Designing a minibinder against a Clostridiaceae thioredoxin

Our target was a thioredoxin from Clostridiaceae, a member of a family of small redox proteins that exchange disulfide bonds.

The target sequence: MLEVNGLNFDKEVLGEGKLVVADFWASWCNPCKMLMSILSEVSEEMGEKVKFVKINVEDNPQLAQKFNVKNLPTLMVFNEGELKDMMVGFKPKPQVKSFVQKNL

The starting binder, a helical design of 72 residues: GAEAEAFARRLLRRLERLYEAPEDDPQGPQEVYIDFLIRMADAGLSISDLSDETRRRIERAMEEVLERRRRQ

Predicted starting complex, target first:
């Protein structure tokens, strides 16, 4: 899963033509690590339809501020450069798949 | 540097209070941590300006306060 920061966010997330799911996380967040494992599986199942990226809030506080991230994990869905949807907190794989699929 | 470490000491004290008496603070520990990151950035500082020891202390403190809250 691609690591995104303030230097490549515009290109990799806002400039991407297909749906982007961005996972905001931090090193102390065990539910974030569990969700990343789920997202890896979902990414393999959804193939080329969706781009999955991760954003470390410790390295990117200004991105966390811009999108008002206050709790982790947080998934945000971007479509053609605009924030379309978000999911706060850990959810099991079926709910994560449904969340991504409803935004396609 | 010294300024970044001062921000970190304030965070660690607040996380300790959140661990000991969570009802005394209206913010949860994750919001407190993210606010700390934002405030450091506003001062021109980053987490990389902290020693490795201080970073590990913060990570451990976050894990501990979050784990205690899940048990409650």
């Amino acid at each position: 899963m691609l690591e995104v920061n303030g230097l490549n966010f515009d290109k990799e997330v806002l400039g991407e033509g297909k749906l982007v799911v961005a996972d905001f996380w931090a090193s102390w967040c065990n539910p974030c690590k569990m969700l990343m494992s789920i997202l890896s599986e979902v990414s393999e199942e959804m193939g080329e339809k969706v781009k999955f990226v991760k954003i470390n809030v410790e390295d990117n506080p200004q991105l966390a501020q811009k999108f008002n991230v206050k709790n982790l994990p947080t998934l945000m869905v971007f479509n053609e450069g605009e924030l379309k949807d978000m999911m706060v907190g850990f959810k099991p794989k079926p709910q994560v798949k449904s969340f991504v699929q409803k935004n396609l | 540097g010294a300024e970044a470490e001062a921000f970190a000491r304030r965070l660690l004290r607040r996380l300790e209070r959140l661990y000991e008496a969570p009802e005394d603070d209206p913010q949860g520990p994750q919001e407190v941590y993210i606010d700390f990151l934002i405030r450091m950035a506003d001062a021109g500082l980053s987490i990389s300006d902290l020693s490795d020891e201080t970073r590990r202390r913060i990570e451990r403190a976050m894990e501990e306060v979050l784990e205690r809250r899940r048990r409650q």

The site on the target comprised the helical residues N30, P61, Q62, A64 and Q65, together with loop residues W28, V57, E58 and N68 through L72. The binder faced it with its second and third helices. Every structure and every binding outcome here was computed, and none was measured. Each variant was built on the current lead, initially the starting design, and compared with it.

1. We began with Y33F/E59A. Binder Y33 lay against target W28 and E58 and hydrogen-bonded to the latter, while binder E59 hydrogen-bonded to target S27 close to E58. The pair likely favored complex formation, and it became the current lead. F33 kept the packing without the hydrogen bond, and A59 only grazed W28. Removing an acid near E58 may have relieved repulsion, though the substitutions were not tested separately.

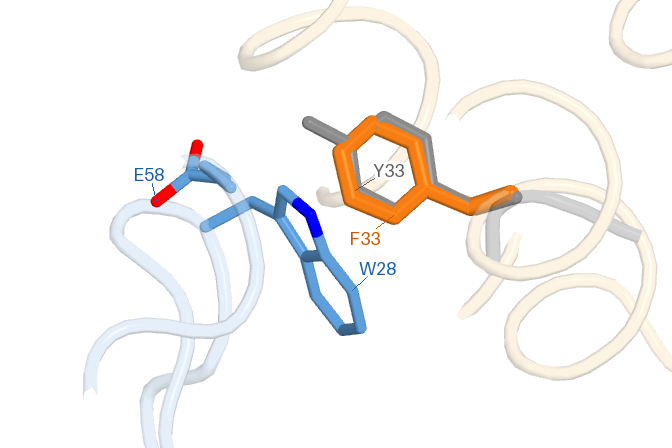
Y33F beside target W28 and E58, with the old side chain gray, the new one orange and target residues blue. The close-ups each come from a single predicted structure, whose polar contacts are dashed; the discussion ignores those that don't recur across predictions.

2. Next came I38V/L66Q, where the binder's isoleucine touched target Q65 and its leucine touched W28. Next to the current lead, this variant was predicted to bind worse, and it was dropped. V38 reached P61 and Q65, and Q66 still met W28, so the contacts offered no clear explanation.

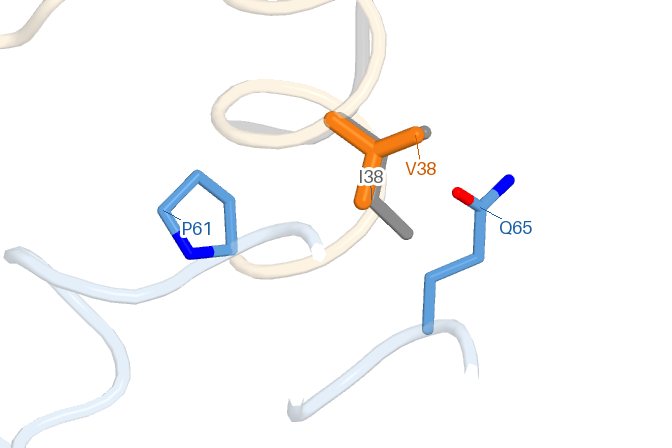
I38V with target P61 and Q65.

3. Q30V replaced a binder glutamine that touched target W28, N71 and L72 and hydrogen-bonded to the L72 backbone. In our computational screen, it was predicted to strengthen binding, and it was carried forward. V30 nestled against K70, N71 and L72. Along the helix, binder I34 traded target K70 for A64, L37 traded V57 for P61, and I38 also gained P61. A compact nonpolar side chain apparently let the helix settle well enough to outweigh the lost hydrogen bond.

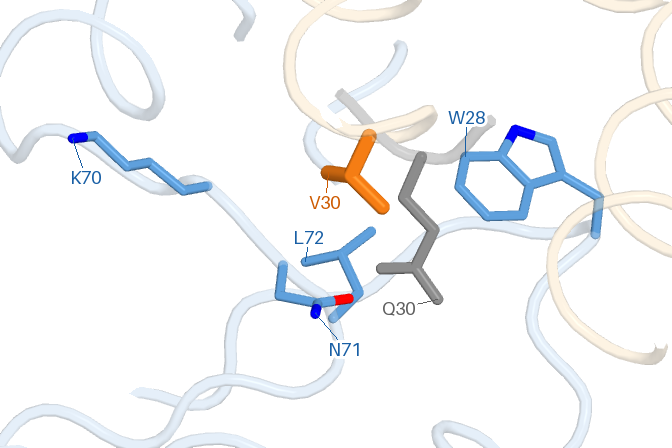
Q30V with target W28, K70, N71 and L72.

4. In I34T/L37E/A41D/R70Q, binder I34 had rested on target A64 and V69, and L37 on E58 and P61; A41 and R70 had only brushed target Q62 and P31, respectively. The combination likely disfavored complex formation strongly and was discarded. T34 touched P61 instead, E37 and D41 kept their neighbors, and Q70 hydrogen-bonded to the L72 backbone. Lost hydrophobic packing and an acid beside target E58 were plausible costs.

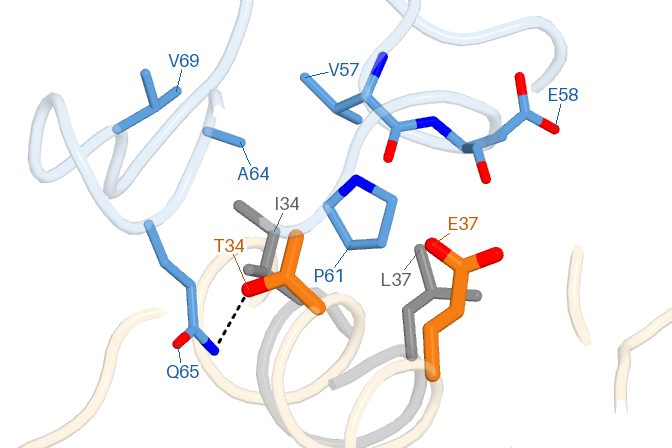
I34T and L37E with target V57, E58, P61, A64, Q65 and V69.

5. E31R/F33L/M62F/E63T changed binder E31, which touched target K70, and three residues around target W28, of which F33 also met E58. The variant was predicted to bind far worse than the current lead, which stayed. No reliable bound arrangement emerged, so there were no new contacts to read. Placing arginine near K70 or reshaping the surroundings of W28 could each have contributed.

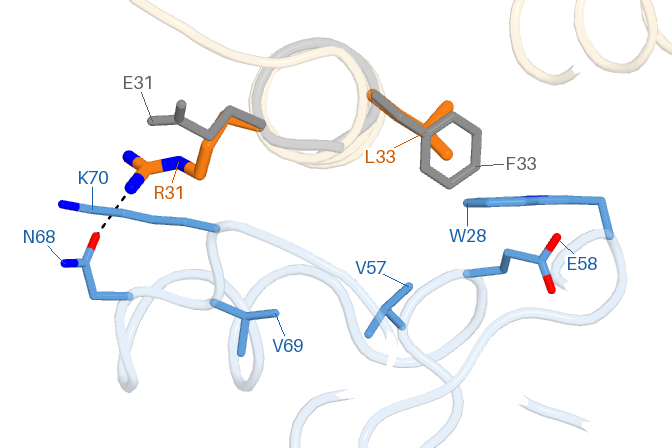
F33L and E31R with target W28, V57, E58, N68, V69 and K70.

6. E63I altered a binder glutamate lying against target W28. It was predicted to leave binding about unchanged and was not adopted. I63 made only glancing contact with the tryptophan, suggesting that extra hydrophobicity offered little when it was not seated against the ring.

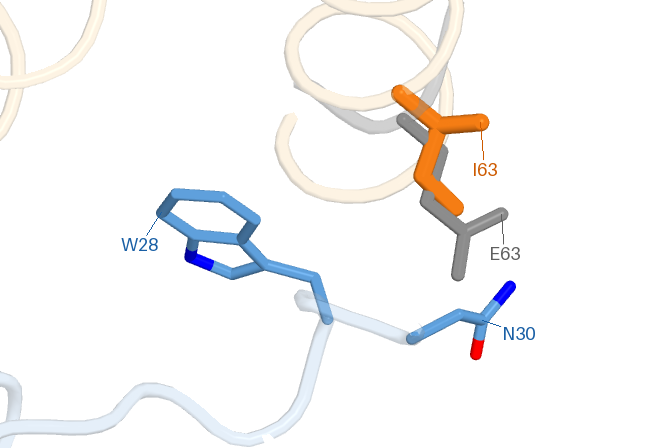
E63I with target W28 and N30.

7. We then tried E31Y/I38V/M62F/R70L. Binder E31 touched target K70, I38 spanned P61, Q62 and Q65, M62 met W28, and R70 skimmed P31. The set was expected to disfavor complex formation strongly, and we kept the current lead. Y31, V38 and F62 retained those partners, while L70 had none. Binder I34 and D35 gained contacts, but F33 lost target E58 and E63 lost W28. A rigid ring replacing methionine may have disturbed the fit, although no single cause was isolated.

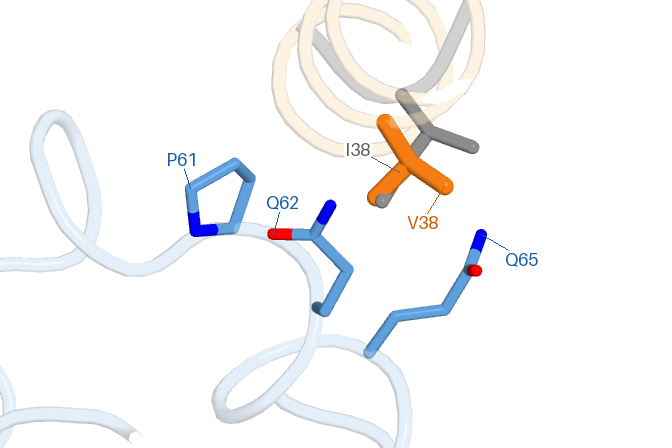
I38V with target P61, Q62 and Q65.

8. V30A shortened the binder valine that sat against target K70, N71 and L72. Compared with the current lead, its modelled binding was far worse, so valine stayed. A30 touched N71 and L72 but no longer K70. Binder E31 gained a backbone hydrogen bond to K70, and I34 reached V57 and Q65, yet these evidently did not compensate. The valine's branches probably filled space that alanine left open.

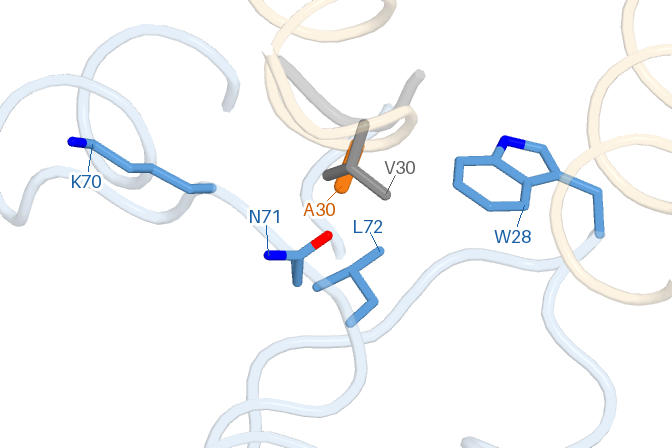
V30A with target W28, K70, N71 and L72.

9. G28T/I38V/E63Q/L66Q changed a binder loop glycine with no lasting target contact, the isoleucine over target P61, Q62 and Q65, and two residues against W28. It was predicted to strengthen binding and became the current lead. T28 lay against target K70 and hydrogen-bonded to its backbone, while Q63 did the same with W28. V38 and Q66 kept their partners, and binder I34 added Q65. Since I38V/L66Q had fared worse on an earlier lead, the new backbone bonds were the likelier source of the gain.

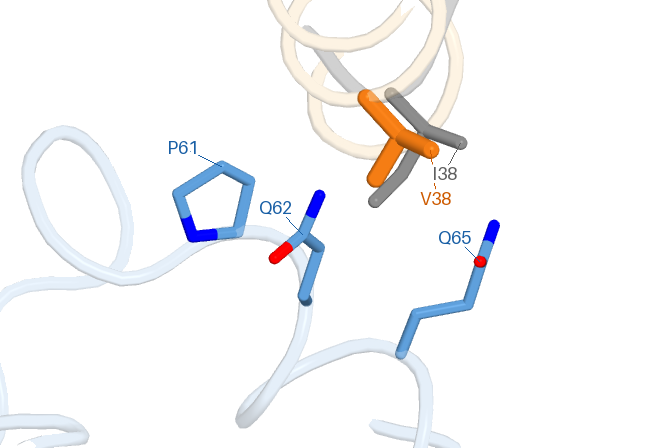
I38V with target P61, Q62 and Q65.

10. E23R/S48K changed two binder loop residues, neither in steady contact with the target. The pair likely left complex formation unaffected and was not kept. Both new side chains also stayed clear of the target, presumably too distant for their positive charge to matter.

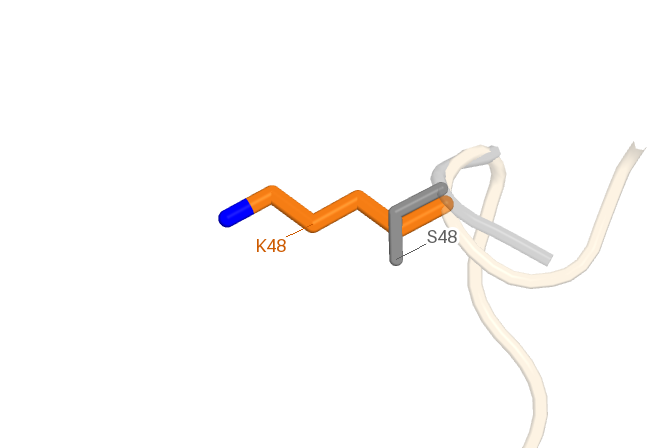
S48K, with no target residue close enough to draw.

11. R10P replaced an arginine in the binder's first helix, away from the interface. The variant was predicted to bind about as well as the current lead, which we retained. P10 made no target contact either. Proline usually strains a helix, however, and this result did not establish that folding would be unharmed.

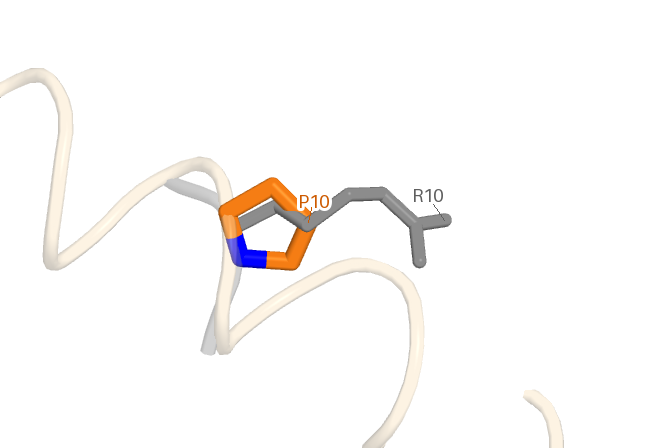
R10P, with no target residue near enough to show.

12. In F33M/I34V/D42E/M62R, binder F33 had touched target W28 and E58, and I34 had covered A64, Q65 and V69; D42 had grazed Q62, and M62 had met W28. Our screen predicted much weaker binding, and the variant was set aside. M33 and E42 had no steady contacts, V34 exchanged V69 for P61, and R62 stayed by W28. Binder V30 gained W28, but L37 lost E58 and Q63 lost its backbone bond. Shrinking the central hydrophobic residues may have loosened the whole interface.

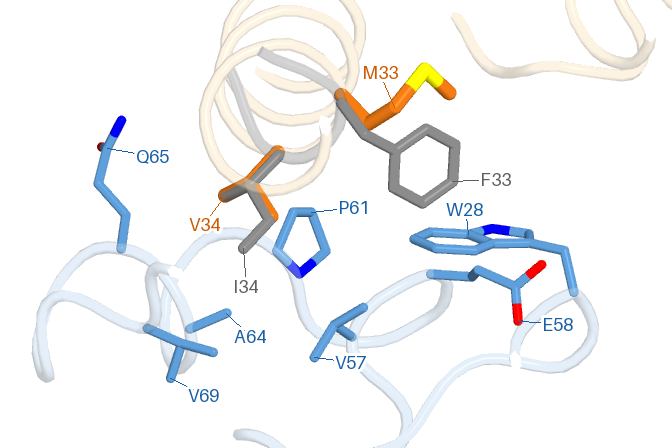
I34V and F33M with target W28, V57, E58, P61, A64, Q65 and V69.

13. F33W/L37F/V38I/A41E enlarged residues along the binder's second helix. F33 had met target W28 and E58, L37 had met E58 and P61, V38 had spanned P61, Q62 and Q65, and A41 had brushed Q62. The set likely disfavored complex formation by a wide margin and was rejected. W33 additionally reached A26 and V57, F37 kept its partners, and E41 hydrogen-bonded to Q62. However, I38 lost Q62, and binder I34 traded Q65 for V57. The added bulk perhaps shifted the helix from its preferred seat.

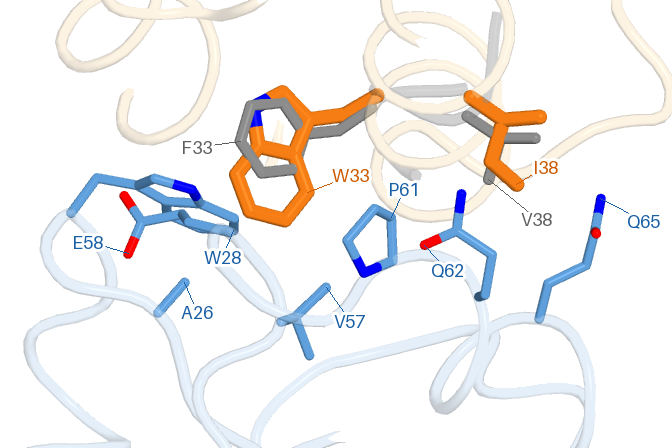
F33W and V38I with target A26, W28, V57, E58, P61, Q62 and Q65.

14. Next was I34M/D42N/M62L/R70I. Binder I34 covered target A64, Q65 and V69, D42 skimmed Q62, M62 touched W28, and R70 had no steady partner. Predicted binding was far worse than for the current lead, which stood. M34 swapped V69 for P61, L62 still met W28, and N42 and I70 stayed clear. Binder V30 gained W28, while V38 lost Q65. Like threonine and valine before it, methionine at 34 missed V69, hinting that isoleucine's shape mattered, though it was never changed alone.

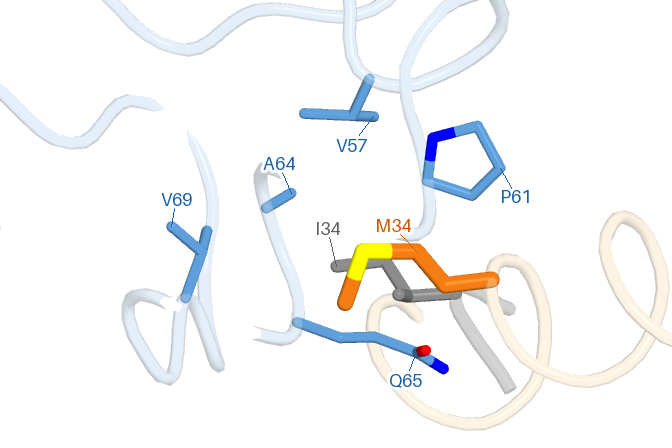
I34M with target V57, P61, A64, Q65 and V69.

15. T28R replaced the binder threonine that touched target K70 and hydrogen-bonded to its backbone. It was predicted to weaken binding, so threonine remained. R28 still touched K70, but the hydrogen bond was gone. That loss, perhaps compounded by a positive charge beside the lysine, was the probable cause.

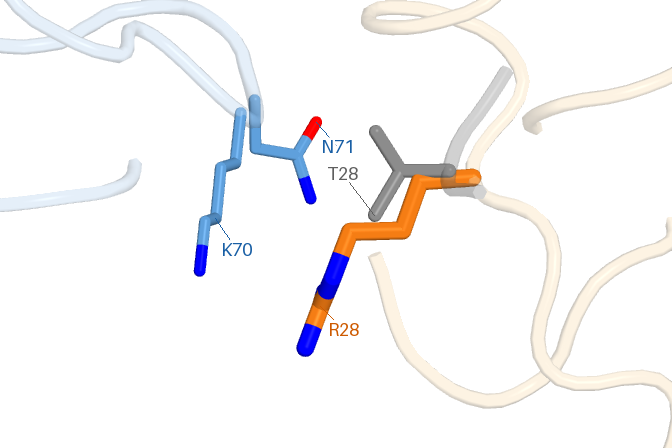
T28R with target K70 and N71.

16. T28S/E31Y/F33M/R70E changed the binder's T28 and E31, both against target K70, along with F33, against W28 and E58, and the uninvolved R70. It likely disfavored complex formation and was not carried forward. S28 preserved the backbone hydrogen bond, Y31 still met K70, and E70 touched nothing. M33 kept W28 but lost E58, so the missing aromatic ring was one suspect, as was the missing acid near K70.

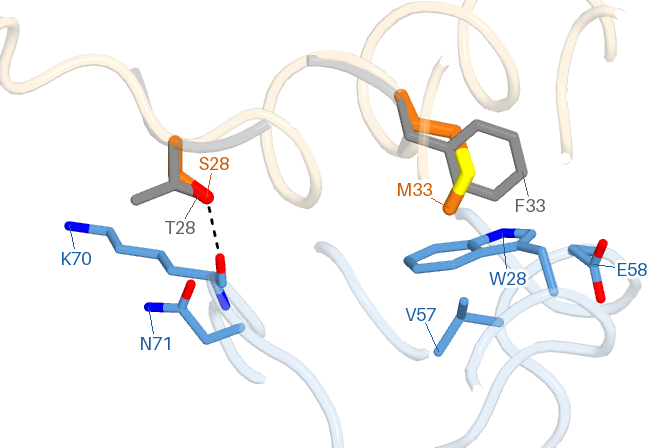
F33M and T28S with target W28, V57, E58, K70 and N71.

17. In V30K/E31I/F33L/Q63M, binder V30 had touched target K70, N71 and L72, E31 had met K70, F33 had met W28 and E58, and Q63 had hydrogen-bonded to the W28 backbone. The variant was expected to bind far worse than the current lead and was dropped. It could not be placed on the target with confidence. A long, charged lysine in the valine's snug space was one possible cause among several.

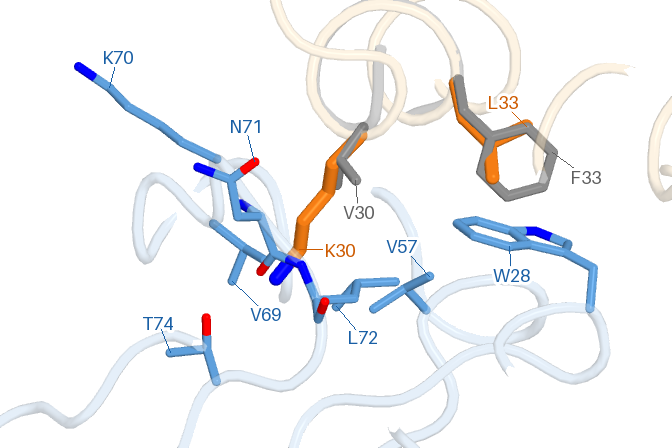
V30K and F33L laid onto the earlier design's pose, with target W28, V57, V69, K70, N71, L72 and T74.

18. L37N/Q63S replaced the binder leucine over target E58 and P61 and the glutamine that both touched W28 and bonded to its backbone. Our screen predicted greatly weakened binding, leaving the current lead in place. N37 kept only P61, and S63 kept the hydrogen bond without the packing. Although binder F33 and I34 gained V57, the shorter side chains probably covered too little of the target.

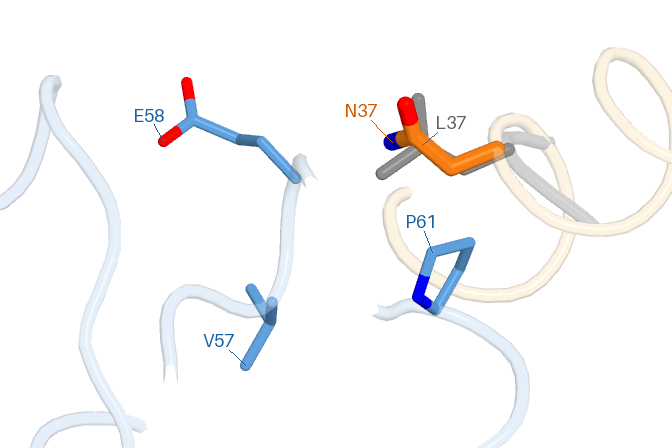
L37N with target V57, E58 and P61.

19. E31D/D35L changed the binder glutamate against target K70 and an aspartate that brushed Q65. The pair likely disfavored complex formation and was not adopted. D31 formed a salt bridge with K70, while L35 had no steady contact. The salt bridge may not have repaid the loss of glutamate's packing, but the contacts did not settle the cause.

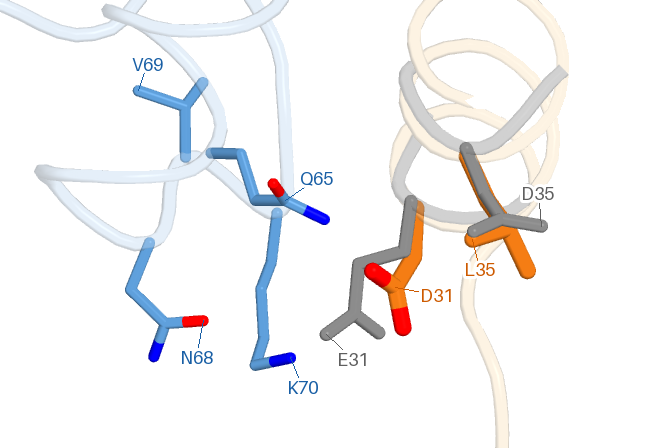
E31D and D35L with target Q65, N68, V69 and K70.

The best design overall was variant 9, which carried G28T/Q30V/Y33F/I38V/E59A/E63Q/L66Q. It was predicted to bind far better than the starting design, with a confidently modelled interface.

The final sequence: GAEAEAFARRLLRRLERLYEAPEDDPQTPVEVFIDFLVRMADAGLSISDLSDETRRRIARAMQEVQERRRRQ

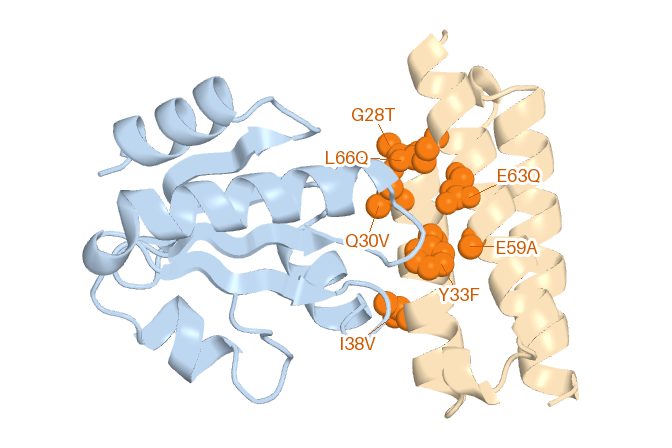
The final complex, with the target pale blue, the binder pale orange and side chains that differ from the start as orange spheres.

So what did this target want? Along its K70 to L72 loop, the predictions favored a compact, branched hydrophobic residue at binder position 30, where valine outperformed both glutamine and alanine in single substitutions. They also favored a small hydrogen-bonding residue at 28, with threonine reaching the K70 backbone, and retained glutamate at 31.

Across the middle of the site, the favored binder had phenylalanine at 33 against target W28 and E58, isoleucine at 34 against A64, Q65 and V69, and leucine at 37 and valine at 38 over P61. Target W28 was further enclosed by binder A59, M62, Q63 and Q66, with Q63 bonding to its backbone. These preferences were less certain because they came mostly from combined substitutions.

The predictions argued against acids near target E58, positive charges near K70, and making the central hydrophobic residues polar or much bulkier. Changes away from the interface brought no predicted benefit, and new hydrogen bonds or salt bridges did not rescue variants whose close packing had been disturbed.